# Mutating a minibinder against a DUF985 domain-containing protein

The starting design was an 81-residue minibinder that met its target, a DUF985 domain-containing protein, mainly through its N-terminal loop, first helix and second and third strands.

Target sequence: MSSSIRSNKPDNPSPSMRSAQEVIKQLNLAPHPEKGWYIQTFEDPAKTNNRSASTAIYYLLEKGEVSHWHRVLDATEIWHHYMGAPLQLSLSFNDGKPVRDQILGPNIFSNQAPQVIIEKGEWQRAKSMGQWTLVGCTVAPGFTFARFEMAPEGWEPRGSNPSGGV

Starting binder: MPIEEVSSPEEVVEMVVEALREAYGVNLSPEEAEKILSDFLSNEKIKRAEYLIKKEGKSFKLIVQRNKKGKFIVGLVQELQ

Predicted starting complex, target first:
């Protein structure tokens, strides 16, 4: 039995949670071409082979927005939870092994991780587990669009859940 | 979802050509890309446009945007056929 019936009425008013629109306005986020909202916060002026040493963004996903399966071909990405609901990250090397689900979130006592590392070439998919999630995404060496691949809509990695969207 | 911002129309064209080649194995010439993008690149009032690219048996939705700083942002999504 995973829970007891404990009538603990949480009736003291919580502070109002900020809406996604308030966060977007506060941070001056712009619509991302794919899904969600972003602002680039850092592009390292240090370059090797005409490539920035690292880049960073704020990124916000609202309920119902899915950062569809994509991969960064040649750089490590780290997702950092900042605010809002936890976010489910799904990871796969498209190698027949089951998709690995991780929860990006602040509660280190409940199987959440405030940082999740995505290996180069690893497929990733993200969705907020609530009304919205604000994260940081850092990429090193710095992100370039030419080294980025989105899967077609409806695509699932090999070995994924049989009910993945159909 | 990562992003790359660029400052000039020439960089937008280069970015699209390179992404199609490097990530998807599709060869679109700079001249073809310029033609596709010409309405967007020539009219600063257009803040977002979507284009369909069909090449080498593959289809892509190309999304281009201007942000408030006057920079360009690109999205590219392969479509199932």
């Amino acid at each position: 039995m995973s829970s007891s019936i404990r009538s603990n009425k949480p009736d003291n008013p919580s502070p109002s949670m900020r809406s996604a629109q308030e966060v977007i306005k506060q941070l001056n986020l712009a619509p991302h071409p794919e899904k969600g909202w972003y602002i680039q916060t850092f592009e390292d002026p240090a370059k090797t082979n005409n490539r920035s040493a690292s880049t960073a963004i704020y990124y916000l996903l609202e309920k119902g927005e899915v950062s569809h399966w994509h991969r960064v071909l040649d750089a490590t990405e780290i997702w950092h939870h900042y605010m809002g609901a936890p976010l489910q990250l799904s990871l796969s090397f498209n190698d027949g092994k089951p998709v690995r689900d991780q929860i990006l979130g602040p509660n280190i006592f409940s199987n959440q991780a405030p940082q999740v590392i995505i290996e180069k070439g690893e497929w990733q998919r993200a969705k907020s587990m609530g009304q919205w999630t604000l994260v940081g995404c850092t990429v090193a060496p710095g992100f370039t669009f030419a080294r980025f691949e989105m899967a077609p809509e409806g695509w699932e990695p090999r070995g994924s859940n049989p009910s993945g969207g159909v | 979802m990562p992003i790359e911002e660029v400052s000039s129309p020439e960089e937008v064209v280069e970015m699209v050509v390179e992404a199609l080649r490097e990530a998807y194995g599709v060869n679109l010439s700079p001249e073809e890309a310029e033609k596709i993008l010409s309405d967007f690149l020539s009219n600063e009032k257009i803040k977002r446009a979507e284009y369909l690219i069909k090449k080498e048996g593959k289809s892509f939705k190309l999304i281009v945007q201007r942000n408030k700083k006057g920079k360009f942002i690109v999205g590219l999504v392969q479509e199932l056929q």

Binder M1 nestled among target side chains including H32, Y59, H70 and F148, and the backbones of binder M1 and P2 hydrogen-bonded to target H32. On one flank, binder I3, I63, Q65 and I73 gathered around target P33. On the other, binder M15, A19, V74 and L76 surrounded target F145.

All structures and outcomes here were computed rather than measured, with changes in binding reflecting how a structure prediction model rated each variant's interface. Each variant was built on, and compared with, the best design so far, called the baseline.

## E to D at position 4

Predicted affinity fell with E to D at position 4. Both side chains touched target F143 and hydrogen-bonded to the backbone of target F145, although binder E22 lost contact with target A146. The shorter aspartate may have strained the loop to reach the same partner, but the contacts gave no clear explanation.

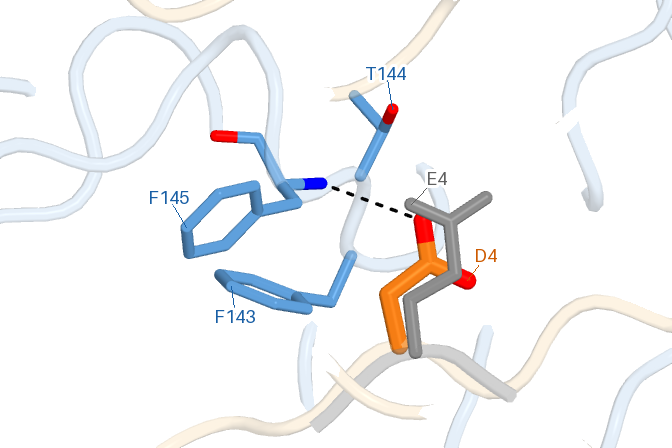
E to D at binder position 4, with the old side chain gray, the new one orange and target F143, T144 and F145 blue. Each close-up shows one of several predicted models, with close polar atoms joined by dashes; some don't hold up in repeat predictions, and the text doesn't count them.

## E to L at position 22 and Q to N at position 65

Together, E to L at position 22 and Q to N at position 65 were predicted to weaken binding greatly. On the helix, leucine still touched target R147 but could not replace glutamate's salt bridge, and it lost target A146. On the second strand, asparagine stayed against target P33 but lacked glutamine's hydrogen bond to the target P31 backbone. Either polar loss could have mattered.

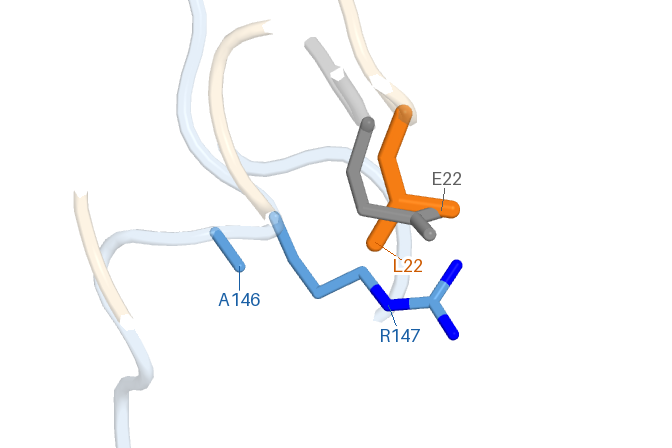
E to L at binder position 22, beside target A146 and R147.

## M to N at position 15 and N to D at position 67

Combining M to N at position 15 with N to D at position 67 lowered predicted affinity. Methionine had rested against target F145, which the shorter, polar asparagine hardly reached. Binder position 67 only grazed target Y38 in either form. Poorer cover of the phenylalanine ring was a plausible cause, though the added charge could have contributed.

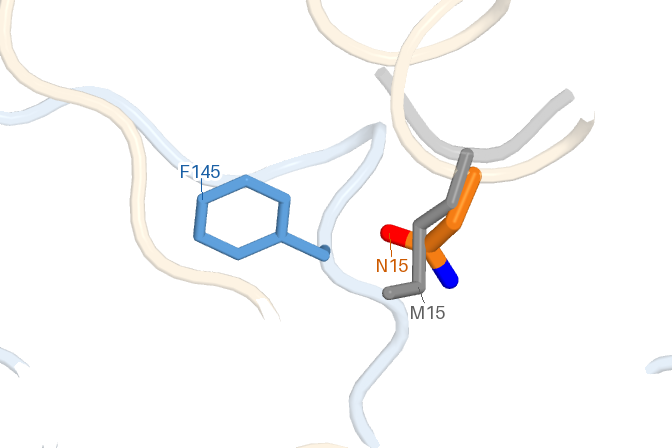
M to N at binder position 15, with target F145.

## Y to L at position 24 and R to K at position 48

Predicted affinity dropped sharply with Y to L at position 24 and R to K at position 48. The helix tyrosine had touched target E149 and hydrogen-bonded to the target M150 backbone, while the first-strand arginine merely brushed target P33. Leucine has no hydroxyl for such a bond, but the variant could not be placed reliably, leaving the cause uncertain.

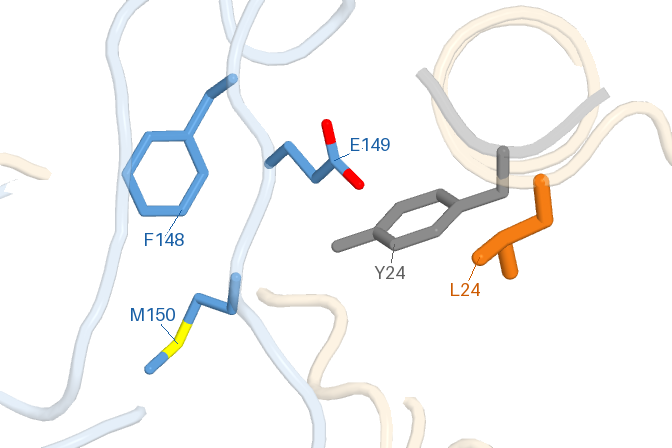
Y to L at binder position 24, overlaid on the earlier design's pose near target F148, E149 and M150.

## E to H at position 4 and K to Q at position 68

The pairing of E to H at position 4 and K to Q at position 68 was predicted to weaken binding. Histidine lay against target F143 and T144 but gave up the hydrogen bond to the target F145 backbone. Binder position 68 remained at the fringe of target N28. Elsewhere, binder P2 lost its bond to target H32, and binder L76 moved from target F145 to M150. New third-strand contacts apparently did not compensate.

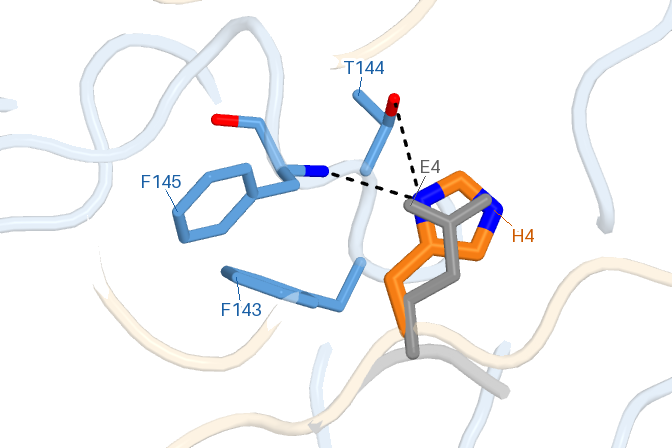
E to H at binder position 4, alongside target F143, T144 and F145.

## K to R at position 69

Predicted affinity was essentially unchanged by K to R at position 69. The loop lysine had no consistent partner, whereas arginine reached target I39. An extra contact was not enough in itself, and the starting design remained the baseline.

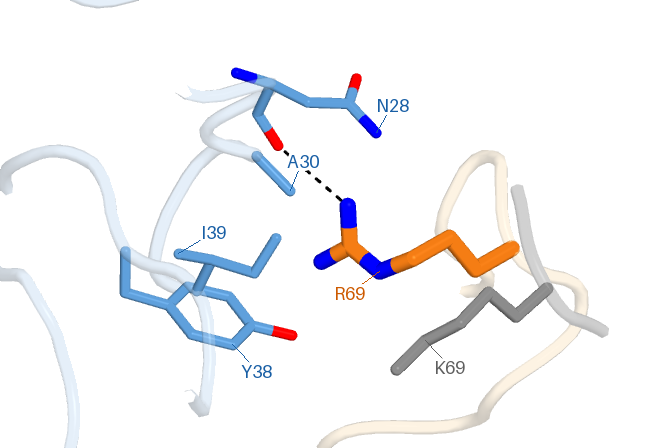
K to R at binder position 69, near target N28, A30, Y38 and I39.

## Q to V at position 65

With Q to V at position 65, predicted affinity fell. Valine kept the contact with target P33, but its nonpolar side chain could not hydrogen-bond to the target P31 backbone. The earlier asparagine had also lost this bond, suggesting that both glutamine's amide and its reach mattered.

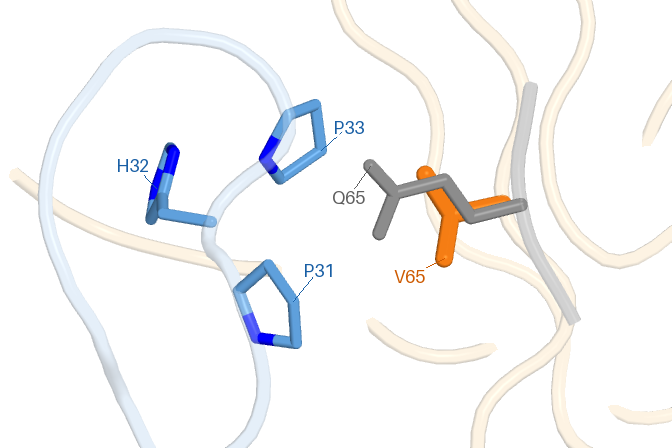
Q to V at binder position 65, with target P31, H32 and P33.

## I to L at position 63

The mutation I to L at position 63 was predicted to weaken binding. Both residues touched target P33, so the contacts did not explain the result. Isoleucine's beta-branched shape may simply have suited the strand better.

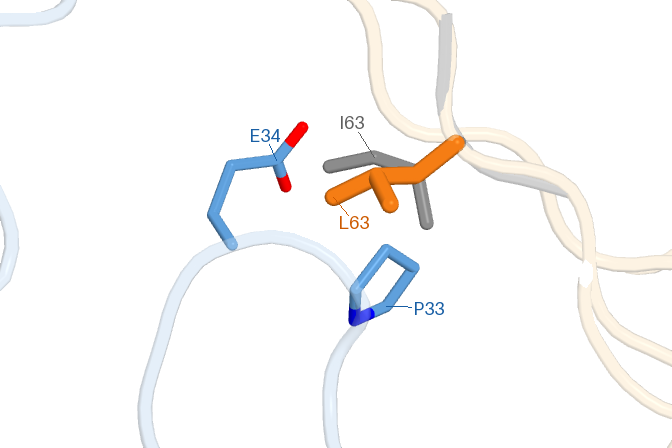
I to L at binder position 63, beside target P33 and E34.

## M to Y at position 1 and E to K at position 4

A steep fall in predicted affinity followed M to Y at position 1 and E to K at position 4. No dependable binding arrangement emerged. A rigid tyrosine may not have fitted where flexible methionine lay among target H32, Y59 and H70. Lysine, meanwhile, reversed the charge of a residue that had bonded to the target F145 backbone. Their effects could not be separated.

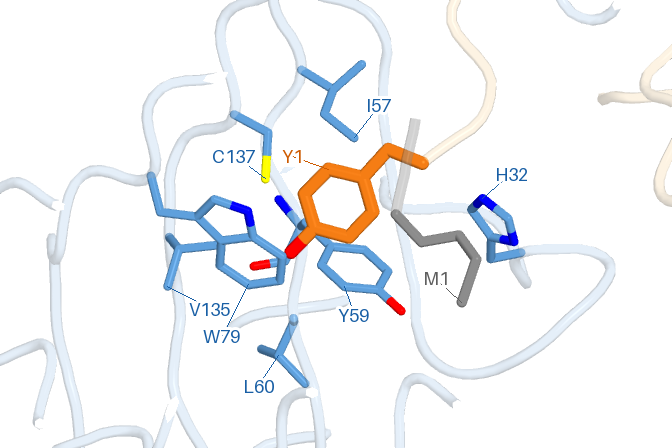
M to Y at binder position 1, overlaid on the earlier design's pose among target residues including H32, Y59 and W79.

## A to V at position 23 and V to T at position 77

Predicted affinity rose greatly with A to V at position 23 and V to T at position 77. On the helix, valine kept alanine's contact with target E149 while offering more nonpolar surface. On the third strand, threonine settled against target M150, which the old valine had only skimmed. Binder E18 also reached target A146, although binder Y24 lost its bond to the target M150 backbone. A closer fit on this flank may explain the gain, but neither mutation was tested alone. Both entered the baseline.

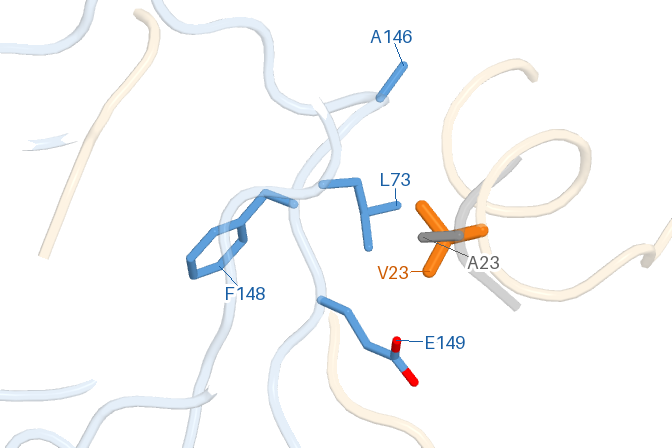
A to V at binder position 23, near target L73, A146, F148 and E149.

## I to Y at position 3 and A to D at position 19

The variant with I to Y at position 3 and A to D at position 19 was predicted to bind far more weakly. Its position on the target was uncertain. Isoleucine had fitted against target H32, P33 and Y38, and alanine against target F145. Extra bulk at the first site, or a buried charge at the second, could have disrupted the interface.

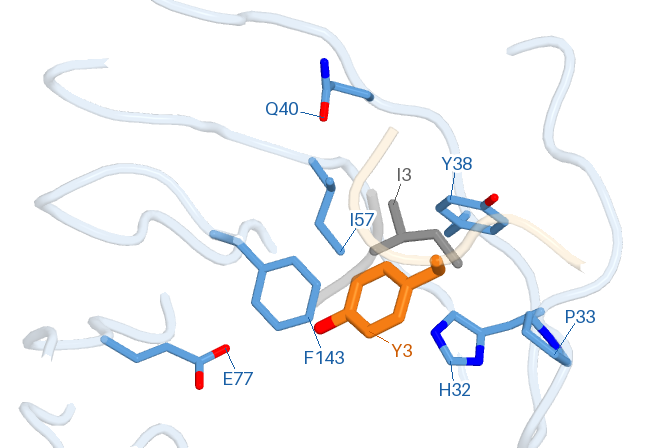
I to Y at binder position 3, with target residues including H32, P33 and Y38.

## I to K at position 3

On its own, I to K at position 3 cut predicted affinity sharply. Lysine retained target H32 and Y38 but lost P33. A flexible, charged side chain was probably a poor substitute for a compact hydrophobic one among these rings.

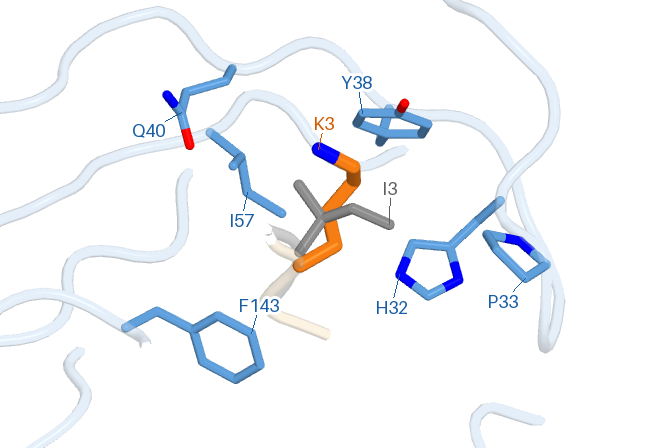
I to K at binder position 3, amid target residues including H32, P33, Y38 and Q40.

## I to F at position 3

Predicted affinity fell with I to F at position 3. Phenylalanine kept target Y38 but exchanged H32 and P33 for Q40 and I57. The penalty was milder than with lysine, suggesting that hydrophobicity helped but could not replace isoleucine's shape.

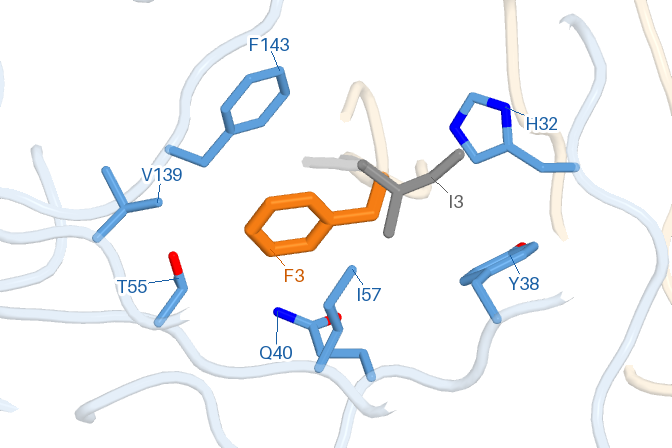
I to F at binder position 3, with target residues including H32, Y38, Q40 and I57.

## P to G at position 2

The mutation P to G at position 2 was predicted to strengthen binding. Glycine preserved the backbone hydrogen bond to target H32 while shedding proline's contacts with target E77, V139 and F143. Binder M1 left target E34, S67 and M150, met target I57 and formed a backbone hydrogen bond to target E77. Removing the proline ring probably gave the terminus room and freedom to reseat. Glycine joined the baseline.

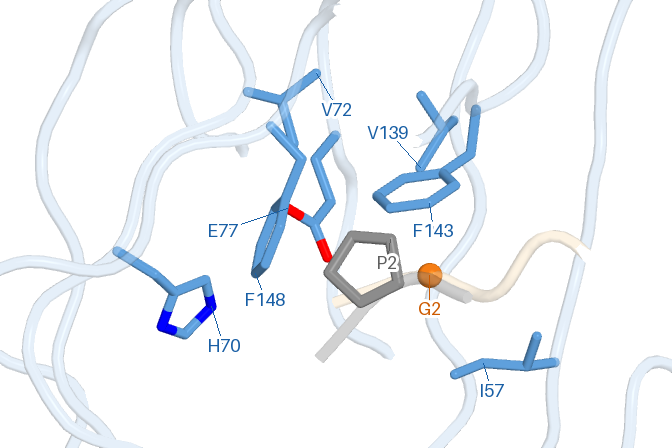
P to G at binder position 2, near target residues including E77, V139 and F143.

## K to R at position 69 and I to V at position 73

Predicted affinity rose when K to R at position 69 accompanied I to V at position 73. Arginine touched target I39 and now also hydrogen-bonded to the target N28 backbone. Valine kept target P33 but released target Y38, against which binder E5 now leaned, and binder I3 regained target P33. Arginine alone had been neutral on an earlier baseline, so the gain may have reflected valine, the pairing or the changed background. Both mutations were carried forward.

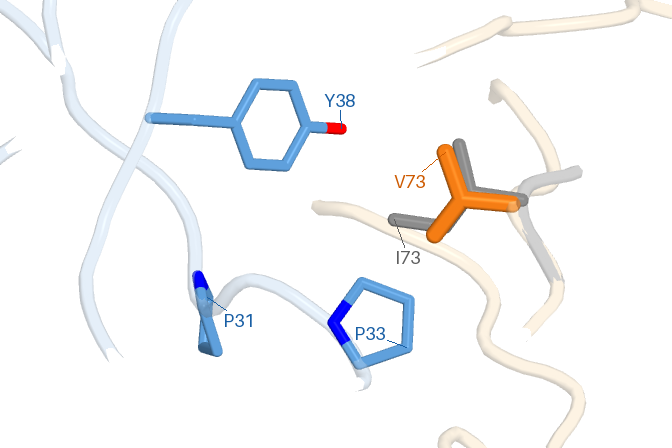
I to V at binder position 73, beside target P31, P33 and Y38.

## I to Q at position 3 and L to A at position 76

Introducing I to Q at position 3 with L to A at position 76 reduced predicted affinity. Glutamine kept isoleucine's partners and added a hydrogen bond to target H32. Alanine retained the backbone bond to target E34 but no longer reached target F145. Uncovering that ring, or burying a polar amide, may have outweighed the new bond. Neither mutation was kept.

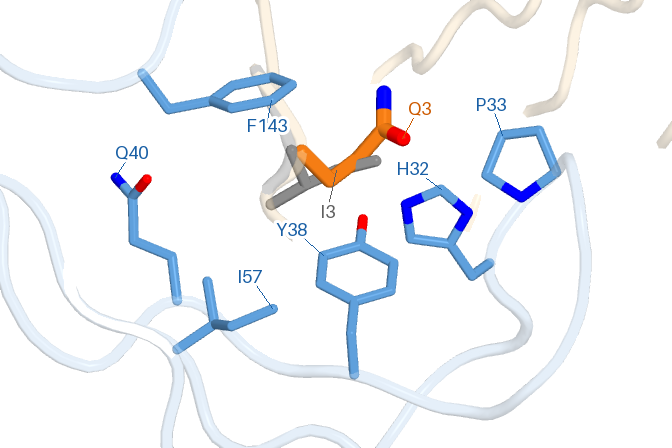
I to Q at binder position 3, with target residues including H32, P33 and Y38.

## The resulting design

The best design carried P to G at position 2, A to V at position 23, K to R at position 69, I to V at position 73 and V to T at position 77. Its interface was confidently modelled, and its predicted affinity was far above that of the start.

Final binder: MGIEEVSSPEEVVEMVVEALREVYGVNLSPEEAEKILSDFLSNEKIKRAEYLIKKEGKSFKLIVQRNKRGKFVVGLTQELQ

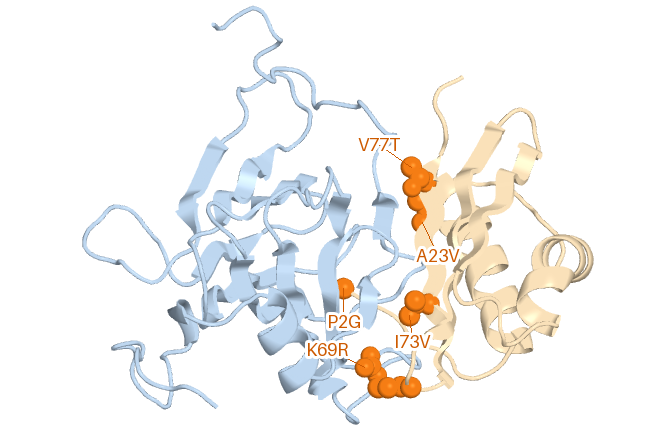
The final complex, with the target pale blue, the binder pale orange and side chains that differ from the start as orange spheres.

## What the predictions favored

The predictions favored a binder beginning with methionine in the target's aromatic pocket, glycine at position 2 and isoleucine at position 3. Around target F145 they favored nonpolar binder residues, namely M15, A19, V74 and L76, and beside target P33, the beta-branched binder I63 and V73. Binder V23 and T77 were favored as a pair near target E149 and M150, as was binder R69 together with V73.

The preferred polar side chains were long enough to reach specific partners: binder E4 to the target F145 backbone, binder Q65 to the target P31 backbone and binder E22 to target R147. The predictions argued against shortening or replacing these, against leucine at position 63, and against charged or aromatic residues at position 3. Paired mutations gave less certain warnings against tyrosine at position 1, leucine at position 24, and smaller or more polar side chains around target F145.